The target was a bacterial YolD-like family protein.

Target sequence: MERPVLSEEQFAEFEFVISSAVSEDMPLFFELYDDGFIREVSGRVVYVDHLRKEFRVKDNRGDTNFVKFADILNVKNAPSG

Starting antibody Fv, numbered sequentially along each chain (H: marks heavy-chain residues, L: light-chain residues, and target residues have no prefix): VH: EVQLQQSGAELVKPGASVKLSCTASGFTSTRTSAHWVKQRPEQGLEWIGRIRFDSGNTKYDPKFQGKATITADTSSNSAYLQLSSLTSEDTAVYYCSRRRVNSKVDYWGQGTLVTVSA VL: DIQMTQSPSSLSASLGGKVTITCKASQDITYFLAWYQHKPGKGPRLLIHYSSRLAPGIPSRFSGSGSGRDYSFSISNLEPEDIATYYCLQVFMGHTFGGGTKLEIK

Predicted structure:
């Protein structure tokens, strides 16, 4: 697949989902563009770096994943069950 | 349209307990939360805690642990705040708010006045 | 435990004017901050979330900005209906309100 171009409107929608989840202490599920494929990351956003344009996402193993803004294809609340 | 109705004003004695209610109409999803907020006379707002309806998971500000207990009843679409061992410091207006997951709006009740007087 | 220091505690301004309110967090809250309006006898009203994003139906004369620990909120073209108390709320770790700012219009 080609790298999608993320509009300001699409990113604002993702920011809202992320901010809502942080405020309610809920984990998120990200689908990311990765060199023509889809990569998945699940966890809690623990930092937003606007200079690097990335979220820091801590998964359930405690590892930090760096999620670049431009790579986000989708984000949603992680399934509870 | 979503509306929140809080229970009526309470006049109670020190040492007693009180349980306030907040009932929502127009909510159709279990992926919601309820938050409780305190405002003492001529003071600012203080967050007490919240409950998630789908799991019953709660979180409290440390200042209210042991004082406040938040519960929910999904069947009646209601959240409750119980305050124990009341003192004059508990005299306040208590607000509830509700929000759906990923909603850009929250909803607030009208407030319930609790007066603790000997 | 995150503390929020809001200033000023009160201010007075003219119709059509502009006011600015600030909140400082005790630690980095990475844009996870909201602004609320509160009028007596009513529940609070969400104005801004994620430090700068307007809630639905909120006019663009309300604005927010900031990063890290330091956040600002402004109202331009003040109207009589803006008489209220305004609060910041951090939502990064639990929830903590600022002390509030009473706005009067002279």
């Amino acid at each position: 697949m080609e790298r999608p171009v993320l509009s300001e409107e699409q990113f604002a929608e993702f920011e809202f989902v992320i901010s809502s989840a942080v405020s309610e202490d809920m984990p998120l599920f990200f689908e990311l563009y990765d060199d023509g494929f889809i990569r998945e990351v699940s966890g809690r956003v623990v930092y937003v770096d606007h200079l690097r344009k990335e979220f820091r996402v801590k998964d359930n193993r405690g590892d930090t994943n760096f999620v670049k803004f431009a790579d986000i294809l989708n984000v949603k609340n992680a399934p509870s069950g | 349209e979503v509306q929140l109705q809080q229970s009526g004003a309470e006049l109670v004695k020190p040492g007693a307990s009180v349980k306030l209610s907040c009932t929502a109409s127009g909510f159709t999803s279990t992926r919601t939360s309820a938050h409780w907020v305190k405002q003492r006379p001529e003071q600012g707002l203080e967050w007490i805690g919240r409950i998630r309806f789908d799991s019953g998971n709660t979180k409290y500000d440390p200042k209210f642990q042991g004082k406040a207990t938040i519960t929910a009843d999904t069947s009646s679409n209601s959240a409750y705040l119980q305050l124990s061992s009341l003192t004059s410091e508990d005299t306040a207006v208590y607000y509830c708010s509700r929000r759906r997951v990923n909603s850009k709006v929250d909803y607030w009740g009208q407030g319930t006045l609790v007066t603790v007087s000997a | 435990d995150i503390q929020m220091t809001q200033s000023p505690s009160s201010l007075s301004a003219s119709l059509g004017g502009k006011v600015t309110i600030t909140c400082k967090a005790s630690q980095d809250i990475t844009y996870f901050l909201a602004w609320y309006q509160h009028k007596p006898g009513k529940g609070p009203r969400l104005l801004i979330h994620y430090s700068s994003r307007l809630a639905p139906g909120i006019p663009s004369r309300f604005s927010g900005s900031g990063s890290g620990r330091d956040y600002s909120f402004s109202i331009s073209n003040l109207e009589p209906e803006d008489i209220a108390t305004y609060y910041c709320l951090q939502v990064f770790m639990g929830h903590t309100f600022g002390g509030g700012t009473k706005l009067e219009i002279k």

All structures, and all judgments of whether binding rose, fell or held, came from computation rather than measurement.

## Mutant 1: H:Arg52His, L:Val91Thr

Put simply, H:Arg52His with L:Val91Thr was predicted to make the antibody stick more tightly. In CDR-H2, histidine kept the arginine's hydrogen bond to the Glu24 backbone and its contact with Met26. In CDR-L3, threonine lay against Ser23 as valine had. Elsewhere, L:His95 gained a hydrogen bond to Ser23 and H:Val101 reached Asn77. A less flexible side chain at H:52 and a more polar one beside Ser23 may both have helped. This mutant became the parent sequence.

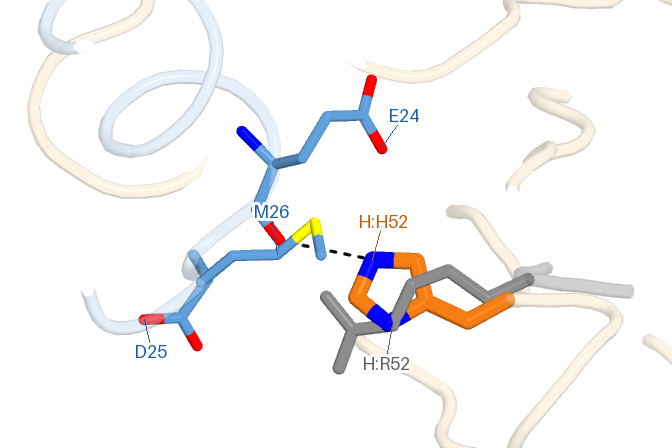
H:Arg52His beside Glu24, Asp25 and Met26, with the old side chain gray, the new one orange and target residues blue. The close-ups each come from a single predicted structure, whose polar contacts are dashed; the description keeps to bonds found in a majority of the models.

## Mutant 2: H:Ser33Asp, L:Tyr50Trp

Predicted affinity for the H:Ser33Asp, L:Tyr50Trp mutant went down sharply. No reliable complex emerged, leaving only the old contacts as a guide. H:Ser33 in CDR-H1 had hydrogen-bonded to Glu24, which would probably repel an aspartate. L:Tyr50 in CDR-L2 had rested against Glu15 and Ser19 on the target's helix, where tryptophan may have been too bulky.

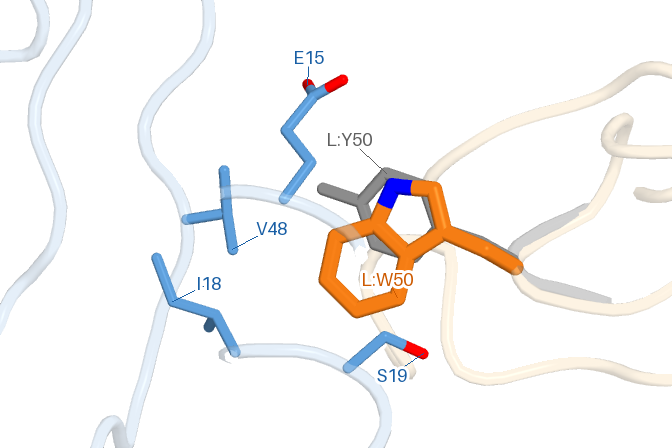
L:Tyr50Trp laid onto the earlier design's pose, with Glu15, Ile18, Ser19 and Val48.

## Mutant 3: H:Ser103Thr, L:Tyr31Phe

The H:Ser103Thr, L:Tyr31Phe mutant was a worse predicted binder than the parent sequence. In CDR-H3, H:103 traded a glancing contact with Phe16 for one with Ser20. In CDR-L1, the L:31 ring lost its hydroxyl but stayed against His50. These small shifts did not explain the decline.

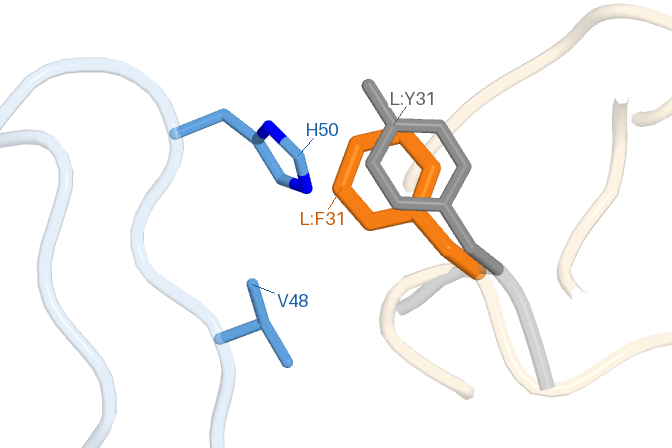
L:Tyr31Phe with Val48 and His50.

## Mutant 4: L:Tyr31Arg, L:Phe32Tyr, L:Phe92Leu

What L:Tyr31Arg, L:Phe32Tyr and L:Phe92Leu produced was much weaker predicted binding. Arginine still met His50, and L:Tyr32 occupied the phenylalanine's site among Ser19, Val22 and Val48. In CDR-L3, leucine gave up the old ring's contact with Val46 and only brushed Val22. Lost hydrophobic contact and a hydroxyl added to a largely nonpolar site were both plausible costs.

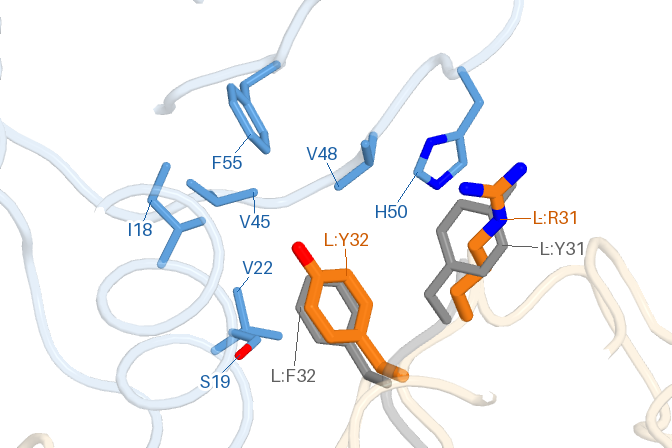
L:Phe32Tyr and L:Tyr31Arg amid Ile18, Ser19, Val22, Val45, Val48, His50 and Phe55.

## Mutant 5: H:Ser33Thr, L:Thr30Asn, L:Tyr31Phe

The H:Ser33Thr, L:Thr30Asn, L:Tyr31Phe mutant, set against the parent sequence, was a stronger binder in the model. H:Thr33 preserved the hydrogen bond to Glu24, and L:Phe31 remained against His50. In CDR-L1, L:Asn30 kept the threonine's contacts with Tyr47 and Val48 and added a hydrogen bond to the Val48 backbone. An amide suits an exposed strand backbone, so this may have been the useful swap, though it was not tested alone.

Meanwhile, L:Thr91 replaced L:His95 in hydrogen-bonding to Ser23, H:Val101 left Met26, and H:Lys104 lost a salt bridge to Glu13. All three swaps entered the parent sequence.

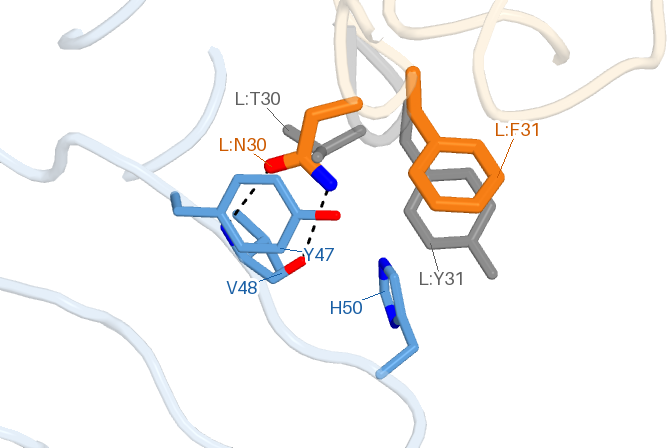
L:Thr30Asn and L:Tyr31Phe beside Tyr47, Val48 and His50.

## Mutant 6: H:Arg50Met, L:Phe32Ile

After H:Arg50Met and L:Phe32Ile, computed affinity was far lower. The complex could not be modelled with confidence. Methionine lacked the charge for the salt bridge that H:Arg50 in CDR-H2 had made with Asp25, and branched isoleucine probably could not cover Ser19, Val22 and Val48 as the ring had. Either loss might have sufficed.

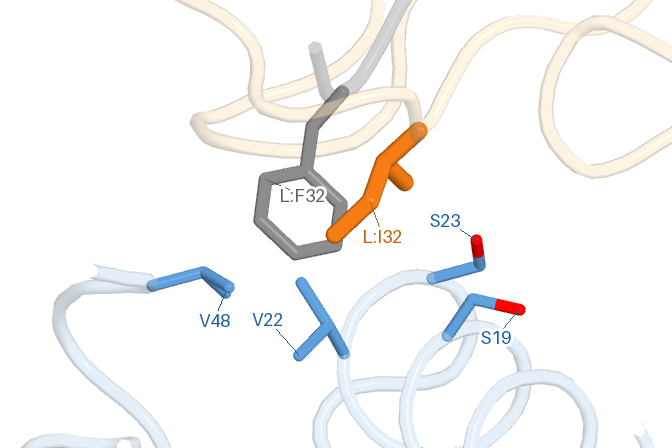
L:Phe32Ile with Ser19, Val22, Ser23 and Val48.

## Mutant 7: H:Ser55Thr, H:Val101Thr

Put simply, H:Ser55Thr and H:Val101Thr left the antibody predicted to stick about as tightly as before. In CDR-H2, the H:55 hydrogen bond to Ser80 faded to a slight touch, suggesting that it mattered little. In CDR-H3, threonine, shaped much like valine, maintained the contact with Asn77. The parent sequence was retained.

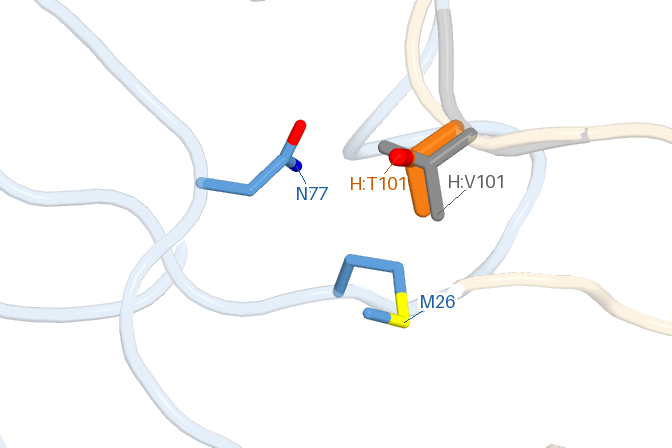
H:Val101Thr near Met26 and Asn77.

## Mutant 8: H:Ser103Leu, L:Phe32Tyr

Predicted affinity for the H:Ser103Leu, L:Phe32Tyr mutant fell steeply. The antibody docked differently: L:Tyr32 abandoned Ser19, Val22 and Val48 to lie against Arg3 and Lys68 and hydrogen-bond to Asp71. H:Leu103 made no lasting contact, where serine had grazed Phe16. Tyrosine at L:32 had now accompanied a large decline twice, which suggested that the original site disfavored its hydroxyl, although other swaps were present both times.

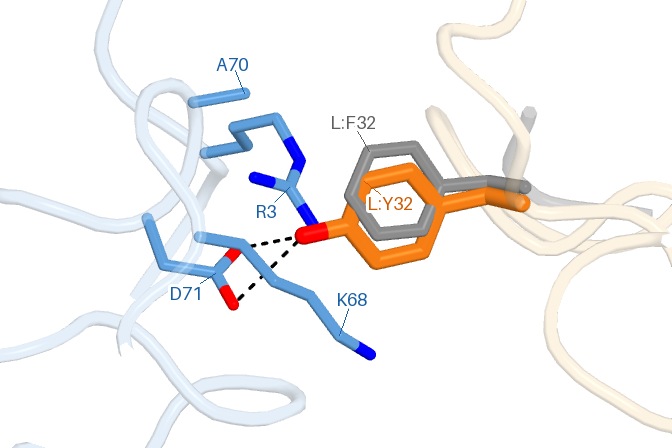
L:Phe32Tyr with Arg3, Lys68, Ala70 and Asp71, the old binder laid onto the new pose.

## Mutant 9: H:Asn57Ser, H:Arg99Val, H:Asn102Lys

The H:Asn57Ser, H:Arg99Val, H:Asn102Lys mutant was a much worse predicted binder than the parent sequence. In CDR-H3, H:Val99 still touched Glu24 but could not form the arginine's salt bridge. H:Lys102 lost the asparagine's Val17 contact and Asn77 hydrogen bond, merely skimming Phe16, Ser20 and Asn77. H:57 in CDR-H2 lost only a faint contact with Gly81. H:Val101 moved from Asn77 to Glu24, Met26 and a backbone hydrogen bond with Ser20, apparently without making up for the lost polar pairings.

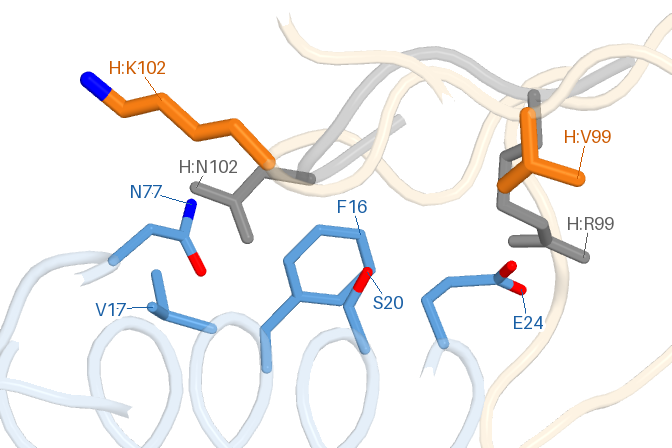
H:Asn102Lys and H:Arg99Val with Phe16, Val17, Ser20, Glu24 and Asn77.

## Mutant 10: H:His35Arg, L:Phe31Gln, L:Tyr50Thr

What H:His35Arg, L:Phe31Gln and L:Tyr50Thr produced in the model was far weaker binding. Despite its complementary charge, arginine in CDR-H1 scarcely reached Glu24, to which histidine had hydrogen-bonded, so geometry seemed to matter more than charge there. L:Gln31 stayed against His50. Short L:Thr50 only grazed Ser19, whereas tyrosine had covered Glu15 and Ser19 and hydrogen-bonded to His50. The L:Thr91 bond to Ser23 also disappeared, while H:Arg31 gained one to the Ala78 backbone and H:Lys104 paired with Glu13.

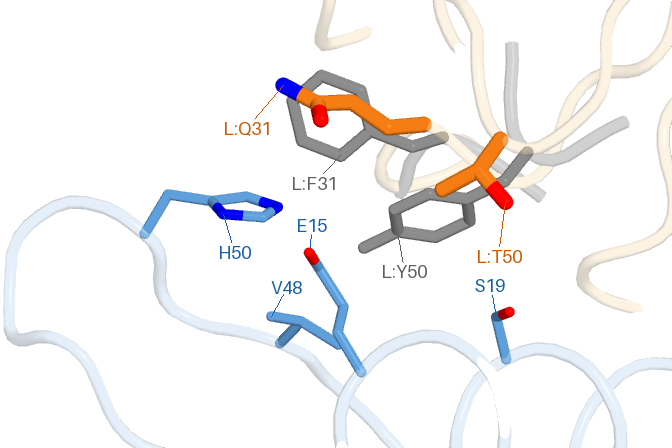
L:Tyr50Thr and L:Phe31Gln with Glu15, Ser19, Val48 and His50.

## Mutant 11: H:Asn102Lys, L:Arg53Gln

The H:Asn102Lys, L:Arg53Gln mutant, set against the parent sequence, was predicted to be a much weaker binder. Lysine again forfeited the Val17 contact and Asn77 hydrogen bond. In CDR-L2, neutral glutamine could not replace the arginine's salt bridge with Glu15. H:Arg31 and H:Lys104 made the same gains as in mutant 10, but hydrogen bonds from L:Asp28 to Tyr47, L:Tyr50 to His50 and L:Thr91 to Ser23 vanished, suggesting a broadly loosened light chain.

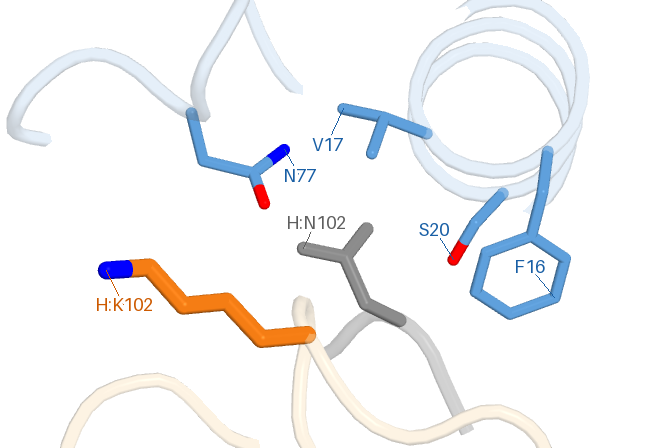
H:Asn102Lys with Phe16, Val17, Ser20 and Asn77.

## Mutant 12: H:Val101Phe, L:Phe31Tyr

After H:Val101Phe and L:Phe31Tyr, predicted affinity was lower. The larger H:101 side chain reached Met26 as well as Asn77, and the restored tyrosine met His50 as phenylalanine had. The contacts offered no clear cause, but touching more of the target did not ensure a gain.

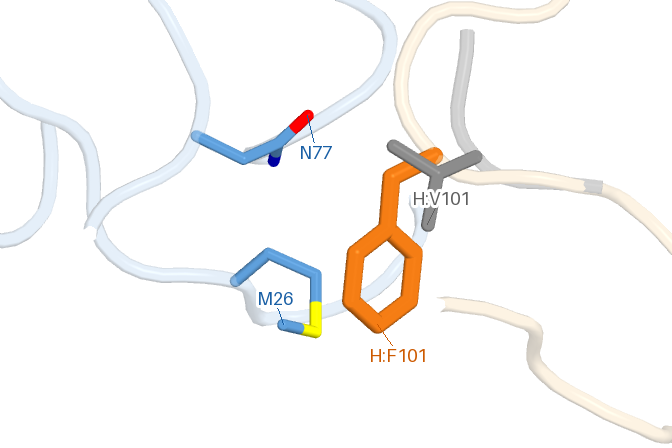
H:Val101Phe with Met26 and Asn77.

## Mutant 13: H:Thr32Ser, L:Ala55Leu

Put simply, H:Thr32Ser with L:Ala55Leu was expected to make the antibody stick more tightly. Neither position, in CDR-H1 and CDR-L2 respectively, touched the target consistently before or after. Contacts therefore did not explain the gain, which may have come from how the loops were supported. This mutant became the parent sequence.

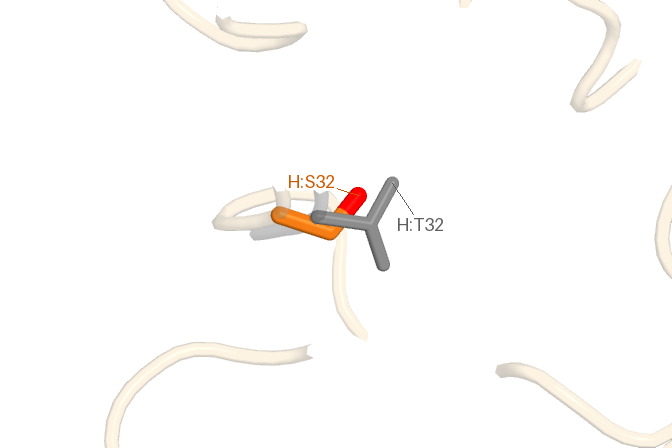
H:Thr32Ser, with no target residue close enough to be drawn.

## Mutant 14: H:Asp54Leu, H:Ser55Gln, H:Asn102Thr

Predicted affinity for the H:Asp54Leu, H:Ser55Gln, H:Asn102Thr mutant went down. In CDR-H2, both original residues had hydrogen-bonded to Ser80; leucine lost contact and glutamine only brushed it. H:Thr102 lost the hydrogen bond to Asn77, grazing that residue and Phe16. Short polar side chains seemed suited to Ser80, and asparagine to pairing with the Asn77 amide.

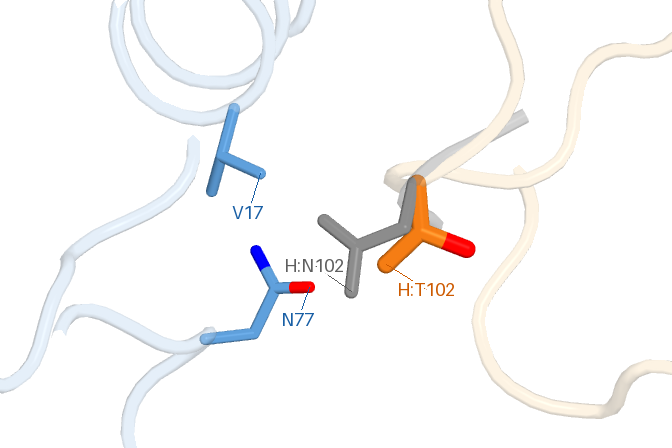
H:Asn102Thr with Val17 and Asn77.

## Mutant 15: L:Tyr50Ile, L:Arg53Lys

The L:Tyr50Ile, L:Arg53Lys mutant was a far worse predicted binder than the parent sequence. Isoleucine kept the Ser19 contact but lost Glu15 and the hydrogen bond to His50. Lysine preserved the positive charge, yet its salt bridge with Glu15 lapsed. Arginine's longer reach and broad guanidinium group may have been needed, or the tyrosine may have helped position the pair.

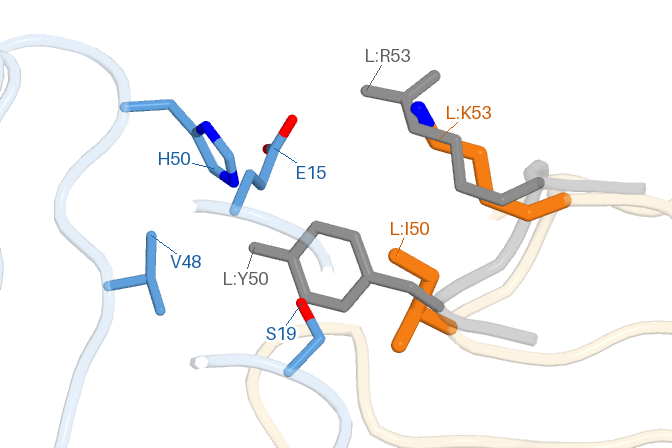
L:Tyr50Ile and L:Arg53Lys with Glu15, Ser19, Val48 and His50.

## What the predictions favored

The best design was mutant 13, predicted to bind far better than the starting antibody. It carried H:Thr32Ser, H:Ser33Thr, H:Arg52His, L:Thr30Asn, L:Tyr31Phe, L:Ala55Leu and L:Val91Thr.

Final sequence: VH: EVQLQQSGAELVKPGASVKLSCTASGFTSTRSTAHWVKQRPEQGLEWIGRIHFDSGNTKYDPKFQGKATITADTSSNSAYLQLSSLTSEDTAVYYCSRRRVNSKVDYWGQGTLVTVSA VL: DIQMTQSPSSLSASLGGKVTITCKASQDINFFLAWYQHKPGKGPRLLIHYSSRLLPGIPSRFSGSGSGRDYSFSISNLEPEDIATYYCLQTFMGHTFGGGTKLEIK

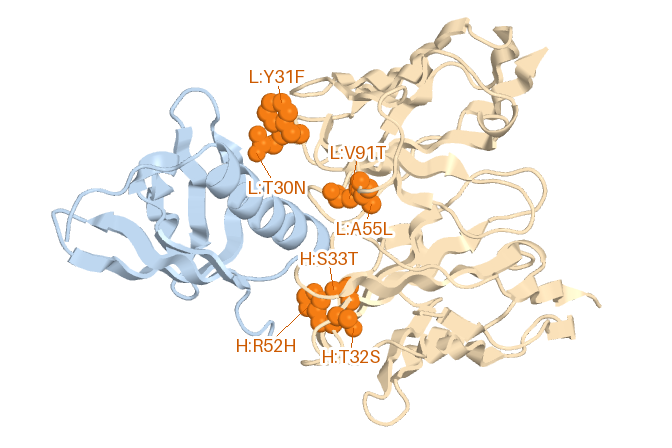
The whole final complex, with the target pale blue, the binder pale orange and side chains that differ from the start as orange spheres.

Because swaps always came in groups, preferences at single positions remained inferences. The predictions favored meeting the target's acidic residues with arginines: H:Arg99 at Glu24, H:Arg50 at Asp25 and L:Arg53 at Glu15. Around Glu24 they also favored compact hydrogen-bonding side chains, namely H:Thr33, H:His35 and H:His52.

Aromatic rings suited the helix and neighboring strand: L:Phe32 among Ser19, Val22 and Val48, L:Tyr50 across Glu15 and Ser19, and L:Phe31 against His50. Small polar residues completed the interface, with L:Asn30 at the Val48 backbone, L:Thr91 at Ser23, H:Asn102 at Asn77, and H:Asp54 and H:Ser55 at Ser80.

The predictions argued against placing an acid beside Glu24, removing the salt-bridging arginines, lengthening H:35, shrinking L:Phe92, or replacing L:Phe32, L:Tyr50 or H:Asn102, even with a chemically similar residue.